Mutating a minibinder against a Caballeronia helix-turn-helix protein

The starting design is a 63-residue minibinder that sets its first helix and two strands against a helix-turn-helix domain-containing protein from an unclassified Caballeronia. All structures and binding effects here are computed, and none is measured.

Target sequence, possibly one domain of the protein: MSYLIYLARGDPLNERYLEQIAAAGFQFHPDDLYFESACCSTAAAQRPGLQRAVRHLWPADALIVVGLNALGNCVPDALTTLRAIELEGAATICLAPNRERFSAIGGGALIESLELVVDFERVVRTFRGRHSHETASLRGSKSGRPFSMTESDQAQALLALSNGWTVSQVARDFNTSRQTIMRLRRGASGCEHSASNNVLDPASERSTRVELAE

Starting binder: SERRRRRRLKRKYGRSIRRILREYRGMIRDVDTSEDEDTIYFFMSDGSVLALSDDGVEKIPLR

This is the structural model for those sequences.
Amino acid sequence: MSYLIYLARGDPLNERYLEQIAAAGFQFHPDDLYFESACCSTAAAQRPGLQRAVRHLWPADALIVVGLNALGNCVPDALTTLRAIELEGAATICLAPNRERFSAIGGGALIESLELVVDFERVVRTFRGRHSHETASLRGSKSGRPFSMTESDQAQALLALSNGWTVSQVARDFNTSRQTIMRLRRGASGCEHSASNNVLDPASERSTRVELAE
Amino acid sequence: SERRRRRRLKRKYGRSIRRILREYRGMIRDVDTSEDEDTIYFFMSDGSVLALSDDGVEKIPLR
Repeated sequence: MSYLIYLARGDPLNERYLEQIAAAGFQFHPDDLYFESACCSTAAAQRPGLQRAVRHLWPADALIVVGLNALGNCVPDALTTLRAIELEGAATICLAPNRERFSAIGGGALIESLELVVDFERVVRTFRGRHSHETASLRGSKSGRPFSMTESDQAQALLALSNGWTVSQVARDFNTSRQTIMRLRRGASGCEHSASNNVLDPASERSTRVELAE
Repeated sequence: SERRRRRRLKRKYGRSIRRILREYRGMIRDVDTSEDEDTIYFFMSDGSVLALSDDGVEKIPLR
């Protein structure tokens, strides 16, 4: 059984985290330290340090992280990473939000709870899409015109695509056309001159700030 | 070294390892390798052992 440690490169707290990990009784080899250079807003599948750490997991090993955001850029993304670690036969250990102790995450009950959260968010999106459609119909909205997705919905749709959801699945979930979703994907991948109207969450901006040094 | 051997065996048997982990979920206590052979041993909670090699999976019965 080995402990693999996954940390953000250049985080000024890394030395403190390593001290806390050792003080908690997790002995590790220096070759089992993995440092991530990718931005925390990056999807987990595009984080080379995380992907390398997961590939190196042996059955009955554990991956130690200092926050759920180390596993993905949103709950669905982090859940996918937790499932991948479980498929390797490994455990995930995470520093609690109060930073006082480490807890095992990714056991069956926790994964099931996160699945319920993801499904809850999907169902709520469906109700919002149905409500917006009904409101537009009462106003005599034009058939075939794309719904006005909120900027949060647009970000969630892009994240679902990055997590391997198909364009068709995402379009159904957001009660919109495949063309609308393909347009969102094209805009996110290229030089789009129109910035999103979405006001970024300060927490998201802090996470992105860590990765600006690239 | 043991790390390099483990990585090589994961590349070689990755699909078989994942199948065994799925089939025997919650029953595996530890997983180790032979030093001289491309063999992975799955130590089960009931004391039995599964041996994964080029010849497939062999279950060693309870002692």

The binder gathers around a target loop, with its Arg6, Val31, Thr33 and Ile40 against target Trp58. Val31 also gives Trp58 a backbone hydrogen bond and touches target Pro59, while binder Leu21 lies across target Pro59, Glu88 and Gly89. Along the binder helix, Arg3 meets target His29, Asp31 and Asp32, and Arg7 rests on target His56. Binder Lys10 hydrogen bonds to the target backbone at Val54, Arg55 and Leu57, where a helix ends, and forms a salt bridge with target Glu88.

Every mutation is in the binder and is made on the parent, meaning the best design so far.

Round 1. Glu2→Arg scores above the starting design and is kept. The glutamate, near the start of the binder helix, has no lasting target contact, whereas arginine hydrogen bonds to target Ser2. The extra reach may help, as may a positive charge near the target's acidic residues.

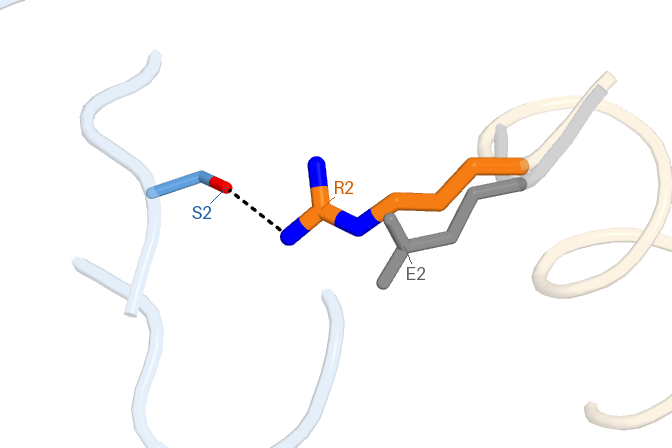
Glu2→Arg beside target Ser2, with the old side chain in gray, the new one in orange and the target in blue. Dashes in these pictures mark polar contacts in a single prediction; only those that persist from model to model count as bonds in the text.

Round 2. Leu21→Glu + Arg29→His is predicted to weaken binding greatly. Glu21 keeps leucine's contact with target Gly89 but leaves Pro59 and Glu88, while strand position 29 only grazes target Ala60 either way. Binder Arg3 loses a salt bridge to target Asp31, and Val31 loses its backbone hydrogen bond. Repulsion from target Glu88 is plausible, though neither mutation is tested alone.

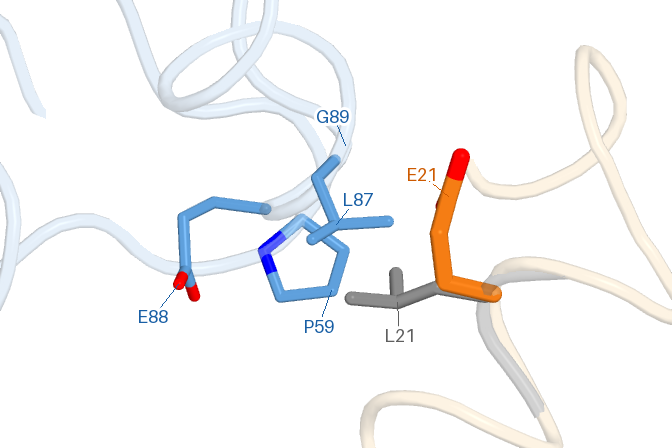
Leu21→Glu near target Pro59, Leu87, Glu88 and Gly89, with the old binder laid onto the new pose.

Round 3. With Gly14→Gln + Asp30→Asn, predicted binding is stronger, and both mutations carry forward. The contacts don't explain it: position 14 has no steady target partner before or after, and strand position 30 still just brushes target Met1 and Ala60. Replacing glycine could steady the helix, and removing a negative charge could suit this surface, but the effects can't be separated.

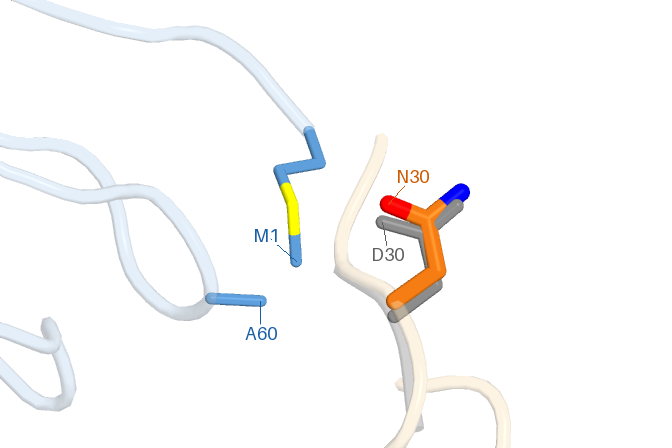
Asp30→Asn with target Met1 and Ala60.

Round 4. Ile17→Leu + Leu21→Asn scores far below the parent. Helix position 17 stays at the fringe of target Pro59. Asn21 still touches target Pro59 and Gly89 and adds hydrogen bonds to the backbone of Leu87 and Glu88. However, binder Arg3 and Val31 lose their hydrogen bonds to target His29 and Trp58, respectively. The amide's new bonds may not repay the cost of shedding water, and Leu17 may contribute too.

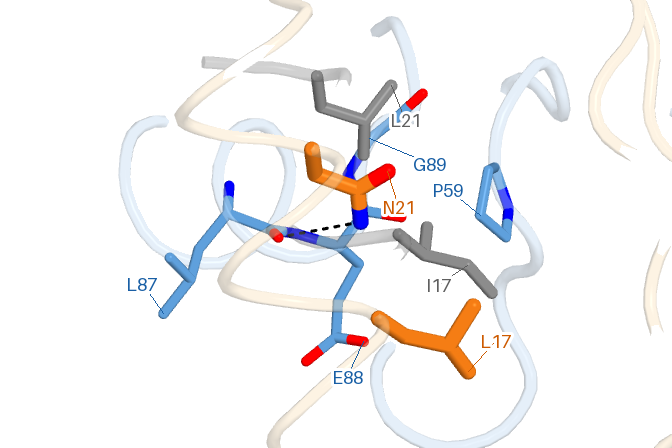
Ile17→Leu + Leu21→Asn facing target Pro59, Leu87, Glu88 and Gly89.

Round 5. Arg6→Ile is far inferior by the score. In the parent, arginine lies against target Trp58. The mutant cannot be placed reliably on the target, so there are no new contacts to interpret. A short, branched side chain may be a poor substitute for one that can stretch along an aromatic ring.

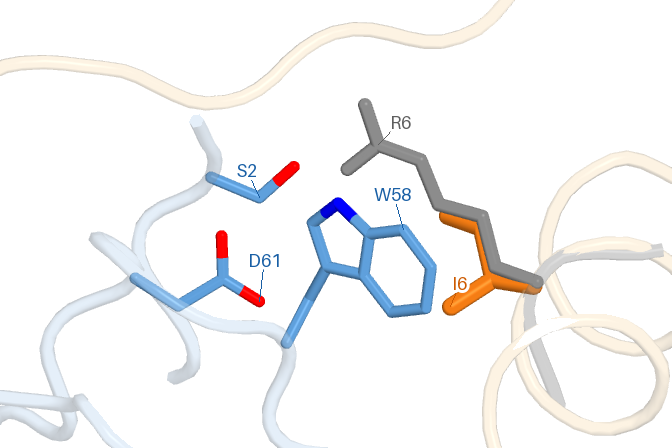
Arg6→Ile with target Ser2, Trp58 and Asp61.

Round 6. Arg7→Glu + Lys10→Arg gives weaker predicted binding. Glu7 retains a hydrogen bond to target His56 but no longer rests against it. Arg10 keeps the bonds to the target backbone at Arg55 and Leu57 and touches Trp58, but lacks lysine's salt bridge to Glu88. The pose also shifts, drawing binder Arg3 off target His29 and Asp31, so the loss is hard to assign.

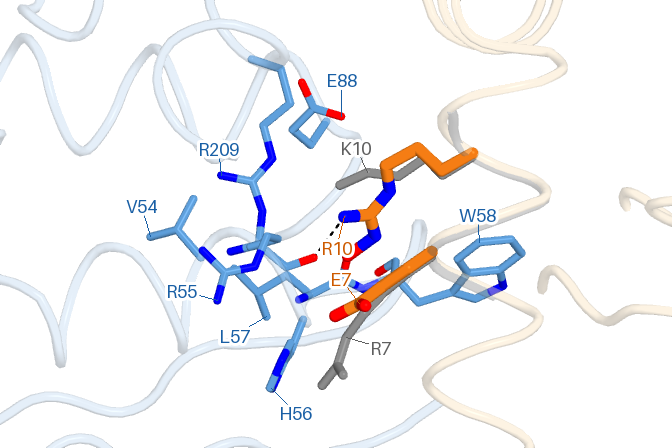
Arg7→Glu + Lys10→Arg near target Arg55, His56, Leu57, Trp58 and Glu88, with the old binder laid onto the new pose.

Round 7. Leu21→Ala is predicted to strengthen binding and joins the parent. Leucine presses on target Pro59 and Gly89, whereas alanine hardly reaches them. Binder Ile17 now settles against target Trp58 and Pro59, and binder Arg18 forms a salt bridge with target Glu88, suggesting that less bulk lets the helix seat better. Binder Val31 loses its backbone hydrogen bond here too, so that bond appears dispensable.

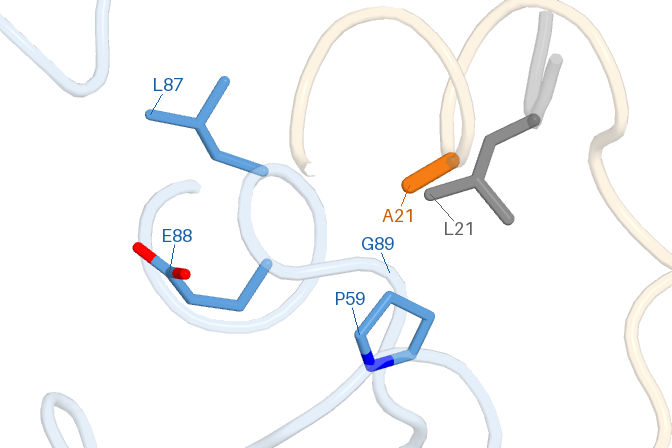
Leu21→Ala opposite target Pro59, Leu87, Glu88 and Gly89.

Round 8. Lys10→Asp scores far below the parent. Aspartate touches target Trp58 and hydrogen bonds to it, but gives up lysine's bonds to the target backbone at Arg55 and Leu57, along with the Glu88 salt bridge. Carbonyls at the end of a helix and a nearby carboxylate make a natural site for a cation, so a short acid is probably mismatched in both reach and charge.

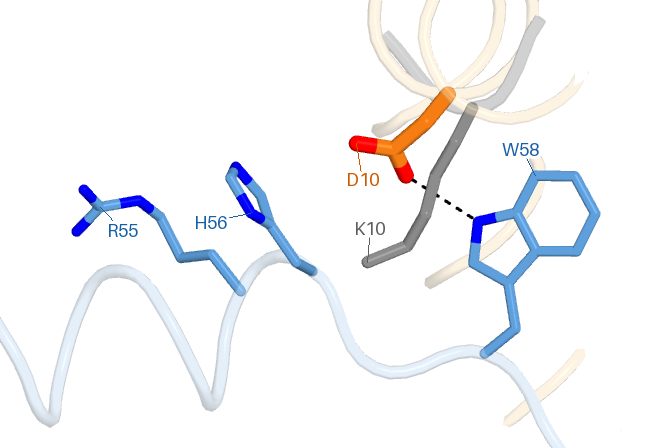
Lys10→Asp near target Arg55, His56 and Trp58, with the old binder laid onto the new pose.

Round 9. Arg6→Ile, now on the parent carrying Ala21, again makes predicted binding much weaker. This time isoleucine is seen against target His56 and Trp58, while binder Ile17 leaves Trp58 and binder Arg3 loses its salt bridge to target Asp31. Simply touching the tryptophan seems insufficient. Arginine may supply a cation–π attraction that isoleucine cannot.

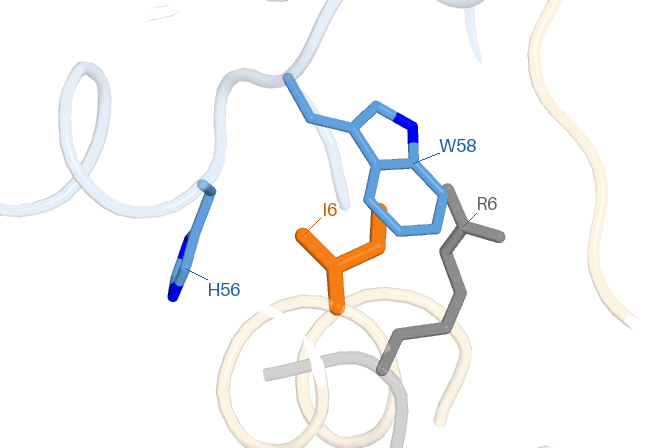
Arg6→Ile beside target His56 and Trp58.

Round 10. Lys10→Arg on its own is inferior by the score. Arginine preserves the bonds to the target backbone, the Trp58 contact and the Glu88 salt bridge, and also leans on target Arg55, His56 and Leu57. No lost contact accounts for the drop. Perhaps lysine's compact ammonium group fits among these oxygens better than a broad guanidinium does.

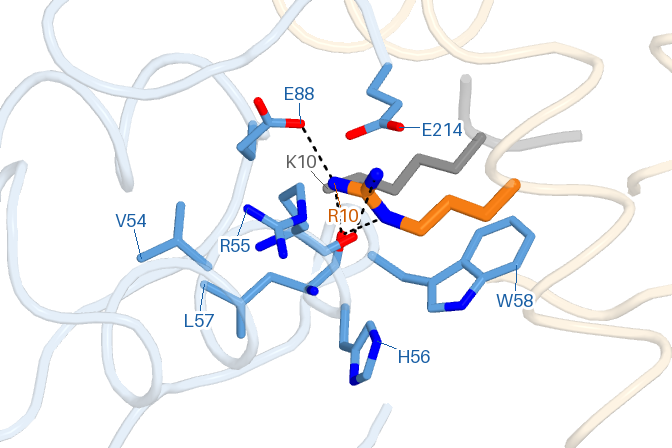
Lys10→Arg with target Val54 through Trp58 and Glu88.

Round 11. Arg25→Tyr + Val31→Arg is predicted to weaken binding sharply. Loop position 25 stays peripheral, skimming target Glu86 and now Gly107. Arg31 keeps contact with target Trp58 and gains a hydrogen bond to Ser2 and a salt bridge to Asp61, but loses valine's contact with Pro59. Trading a snug nonpolar fit for polar bonds may be costly, although Tyr25 can't be excluded.

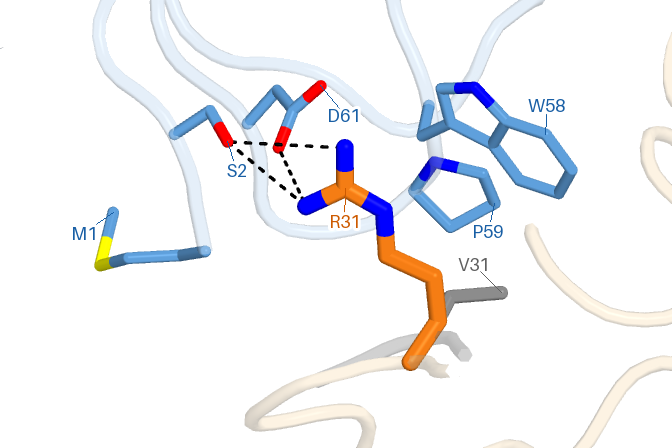
Val31→Arg among target Met1, Ser2, Trp58, Pro59 and Asp61.

Round 12. Ala21→His scores below the parent. Unlike alanine, histidine sits against target Gly89 and hydrogen bonds to the backbone of Glu86. Since alanine also outscores leucine, a reasonable inference is that small size matters more here than added contacts.

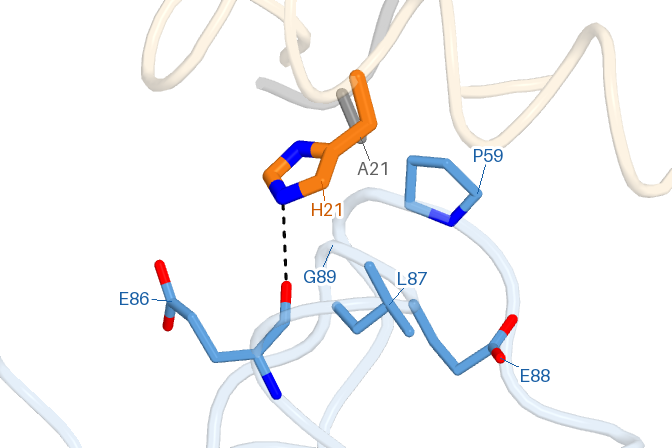
Ala21→His near target Pro59 and Glu86 through Gly89.

Round 13. With Phe42→Leu, predicted binding is much weaker. Both side chains, on the binder's second strand, make only glancing contact with target Pro59, and binder Arg18 even gains contact with target Glu88, so the interface offers little explanation. Phenylalanine may instead support the binder's core, holding helix and strands in position.

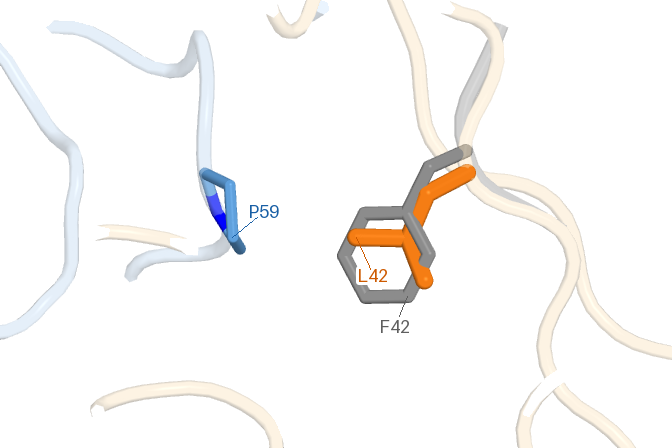
Phe42→Leu with target Pro59.

Round 14. Lys10→Arg + Arg18→Lys is far inferior by the score. Both positions keep their salt bridges to target Glu88, but Arg10 loses the bond to the backbone of target Arg55, and Lys18 rests on target Glu88 instead of Leu87. The drop exceeds that for Lys10→Arg alone, suggesting that Lys18 adds a cost in this combination even though charge is conserved.

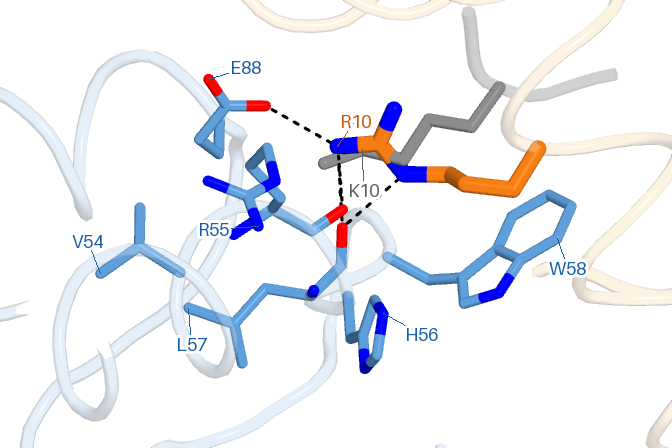
Lys10→Arg beside target Val54, Arg55, His56, Leu57, Trp58 and Glu88.

Round 15. Thr33→Tyr scores far below the parent. Threonine sits against target Trp58 from the first strand, while tyrosine finds no stable target contact. Binder Leu9 now touches Trp58 and binder Arg6 pairs with target Asp61, without making up the difference. The ring is probably too large for threonine's place.

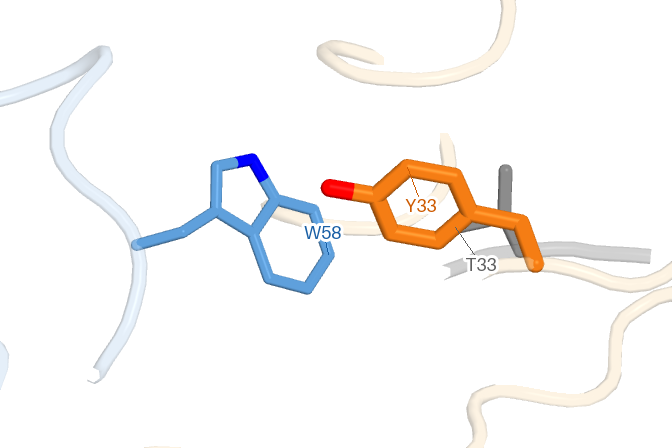
Thr33→Tyr with target Trp58.

Round 16. Arg18→Asn + Arg29→Met leaves predicted binding about the same, and the parent stays. Asn18 gives up arginine's close contact with target Leu87 and its salt bridge to Glu88, while position 29 remains at the edge of target Met1 and Ala60. That salt bridge seems to contribute little, unless Met29 offsets its loss.

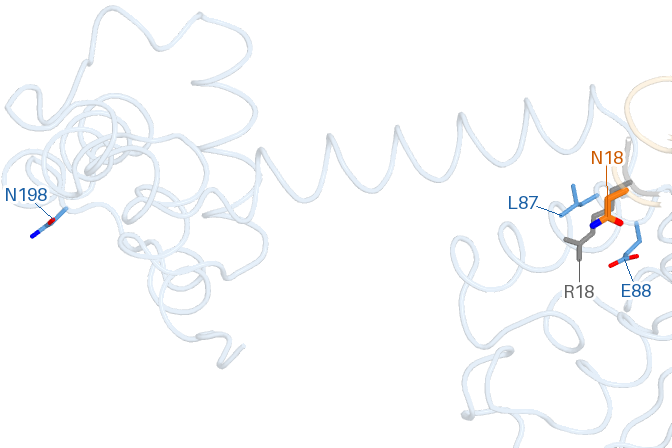
Arg18→Asn near target Leu87, Glu88 and Asn198.

Round 17. Arg6→Tyr + Arg7→Gln is predicted to weaken binding greatly. Tyr6 still lies on target Trp58 and Gln7 on target His56, so the contacts alone don't say why. Both mutations remove positive charge. The result fits the preference for Arg6 suggested by the isoleucine rounds, but doesn't isolate it.

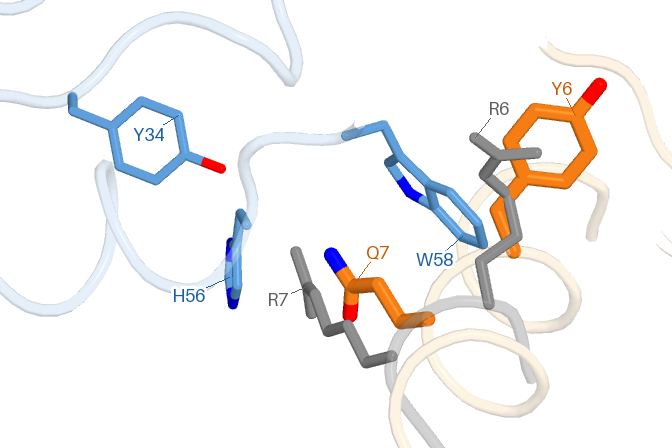
Arg6→Tyr + Arg7→Gln with target Tyr34, His56 and Trp58.

Round 18. Gln14→Thr scores about level with the parent and is not kept. Glutamine only brushes target Glu88, and threonine has no persistent target contact, so there is probably little at the interface to lose.

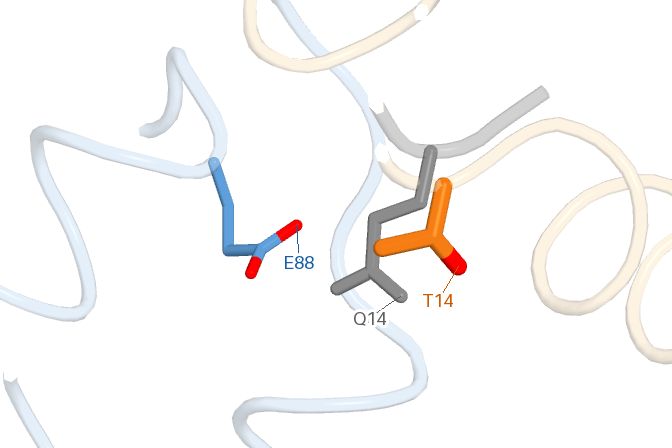
Gln14→Thr near target Glu88.

The best design is the one from round 7, carrying Glu2→Arg + Gly14→Gln + Leu21→Ala + Asp30→Asn. It scores far above the start, and its interface is predicted with confidence.

Final binder: SRRRRRRRLKRKYQRSIRRIAREYRGMIRNVDTSEDEDTIYFFMSDGSVLALSDDGVEKIPLR

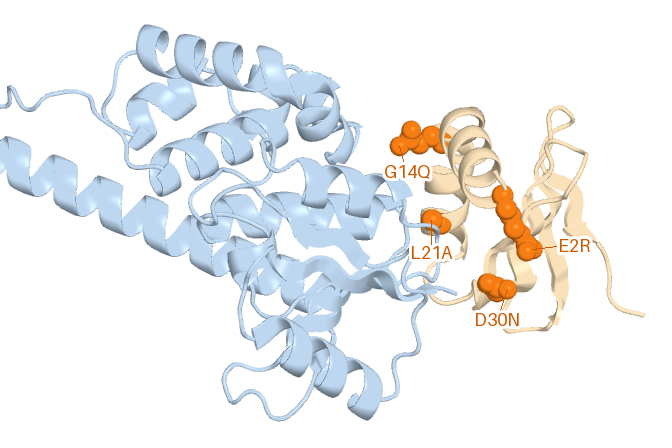
The whole final complex, with the target pale blue, the binder pale orange and the side chains that differ from the start as orange spheres.

The predictions favor a binder that fits closely around target Trp58 and Pro59. Binder Arg6, Thr33 and Ile40 meet the tryptophan, Ile28 meets the proline, and Ile17 and Val31 touch both. Arginine is strongly preferred to isoleucine at 6, and compact threonine to tyrosine at 33. A small hydrophobic residue looks safest at 31, though that rests on a paired mutation. Binder Phe42 is worth keeping despite its slight target contact.

They also favor positive charge along the binder helix. Lys10 joins the target backbone at Arg55 and Leu57 to target Glu88, a job in which arginine scores lower and aspartate far lower. In the final model, binder Arg3 pairs with target Asp31 and Asp32 and binder Arg7 rests on target His56, and arginine outscores glutamate at binder position 2. Binder position 21 does best as alanine, while 14, 18 and 29 tolerate some substitutions.

By these predictions, the things to avoid in the binder are bulk or polarity at 21, a large ring at 33, an acid at 10 and the loss of Arg6. An extra hydrogen bond is not enough reason to accept a mutation, since several designs gain one and still score below their parent.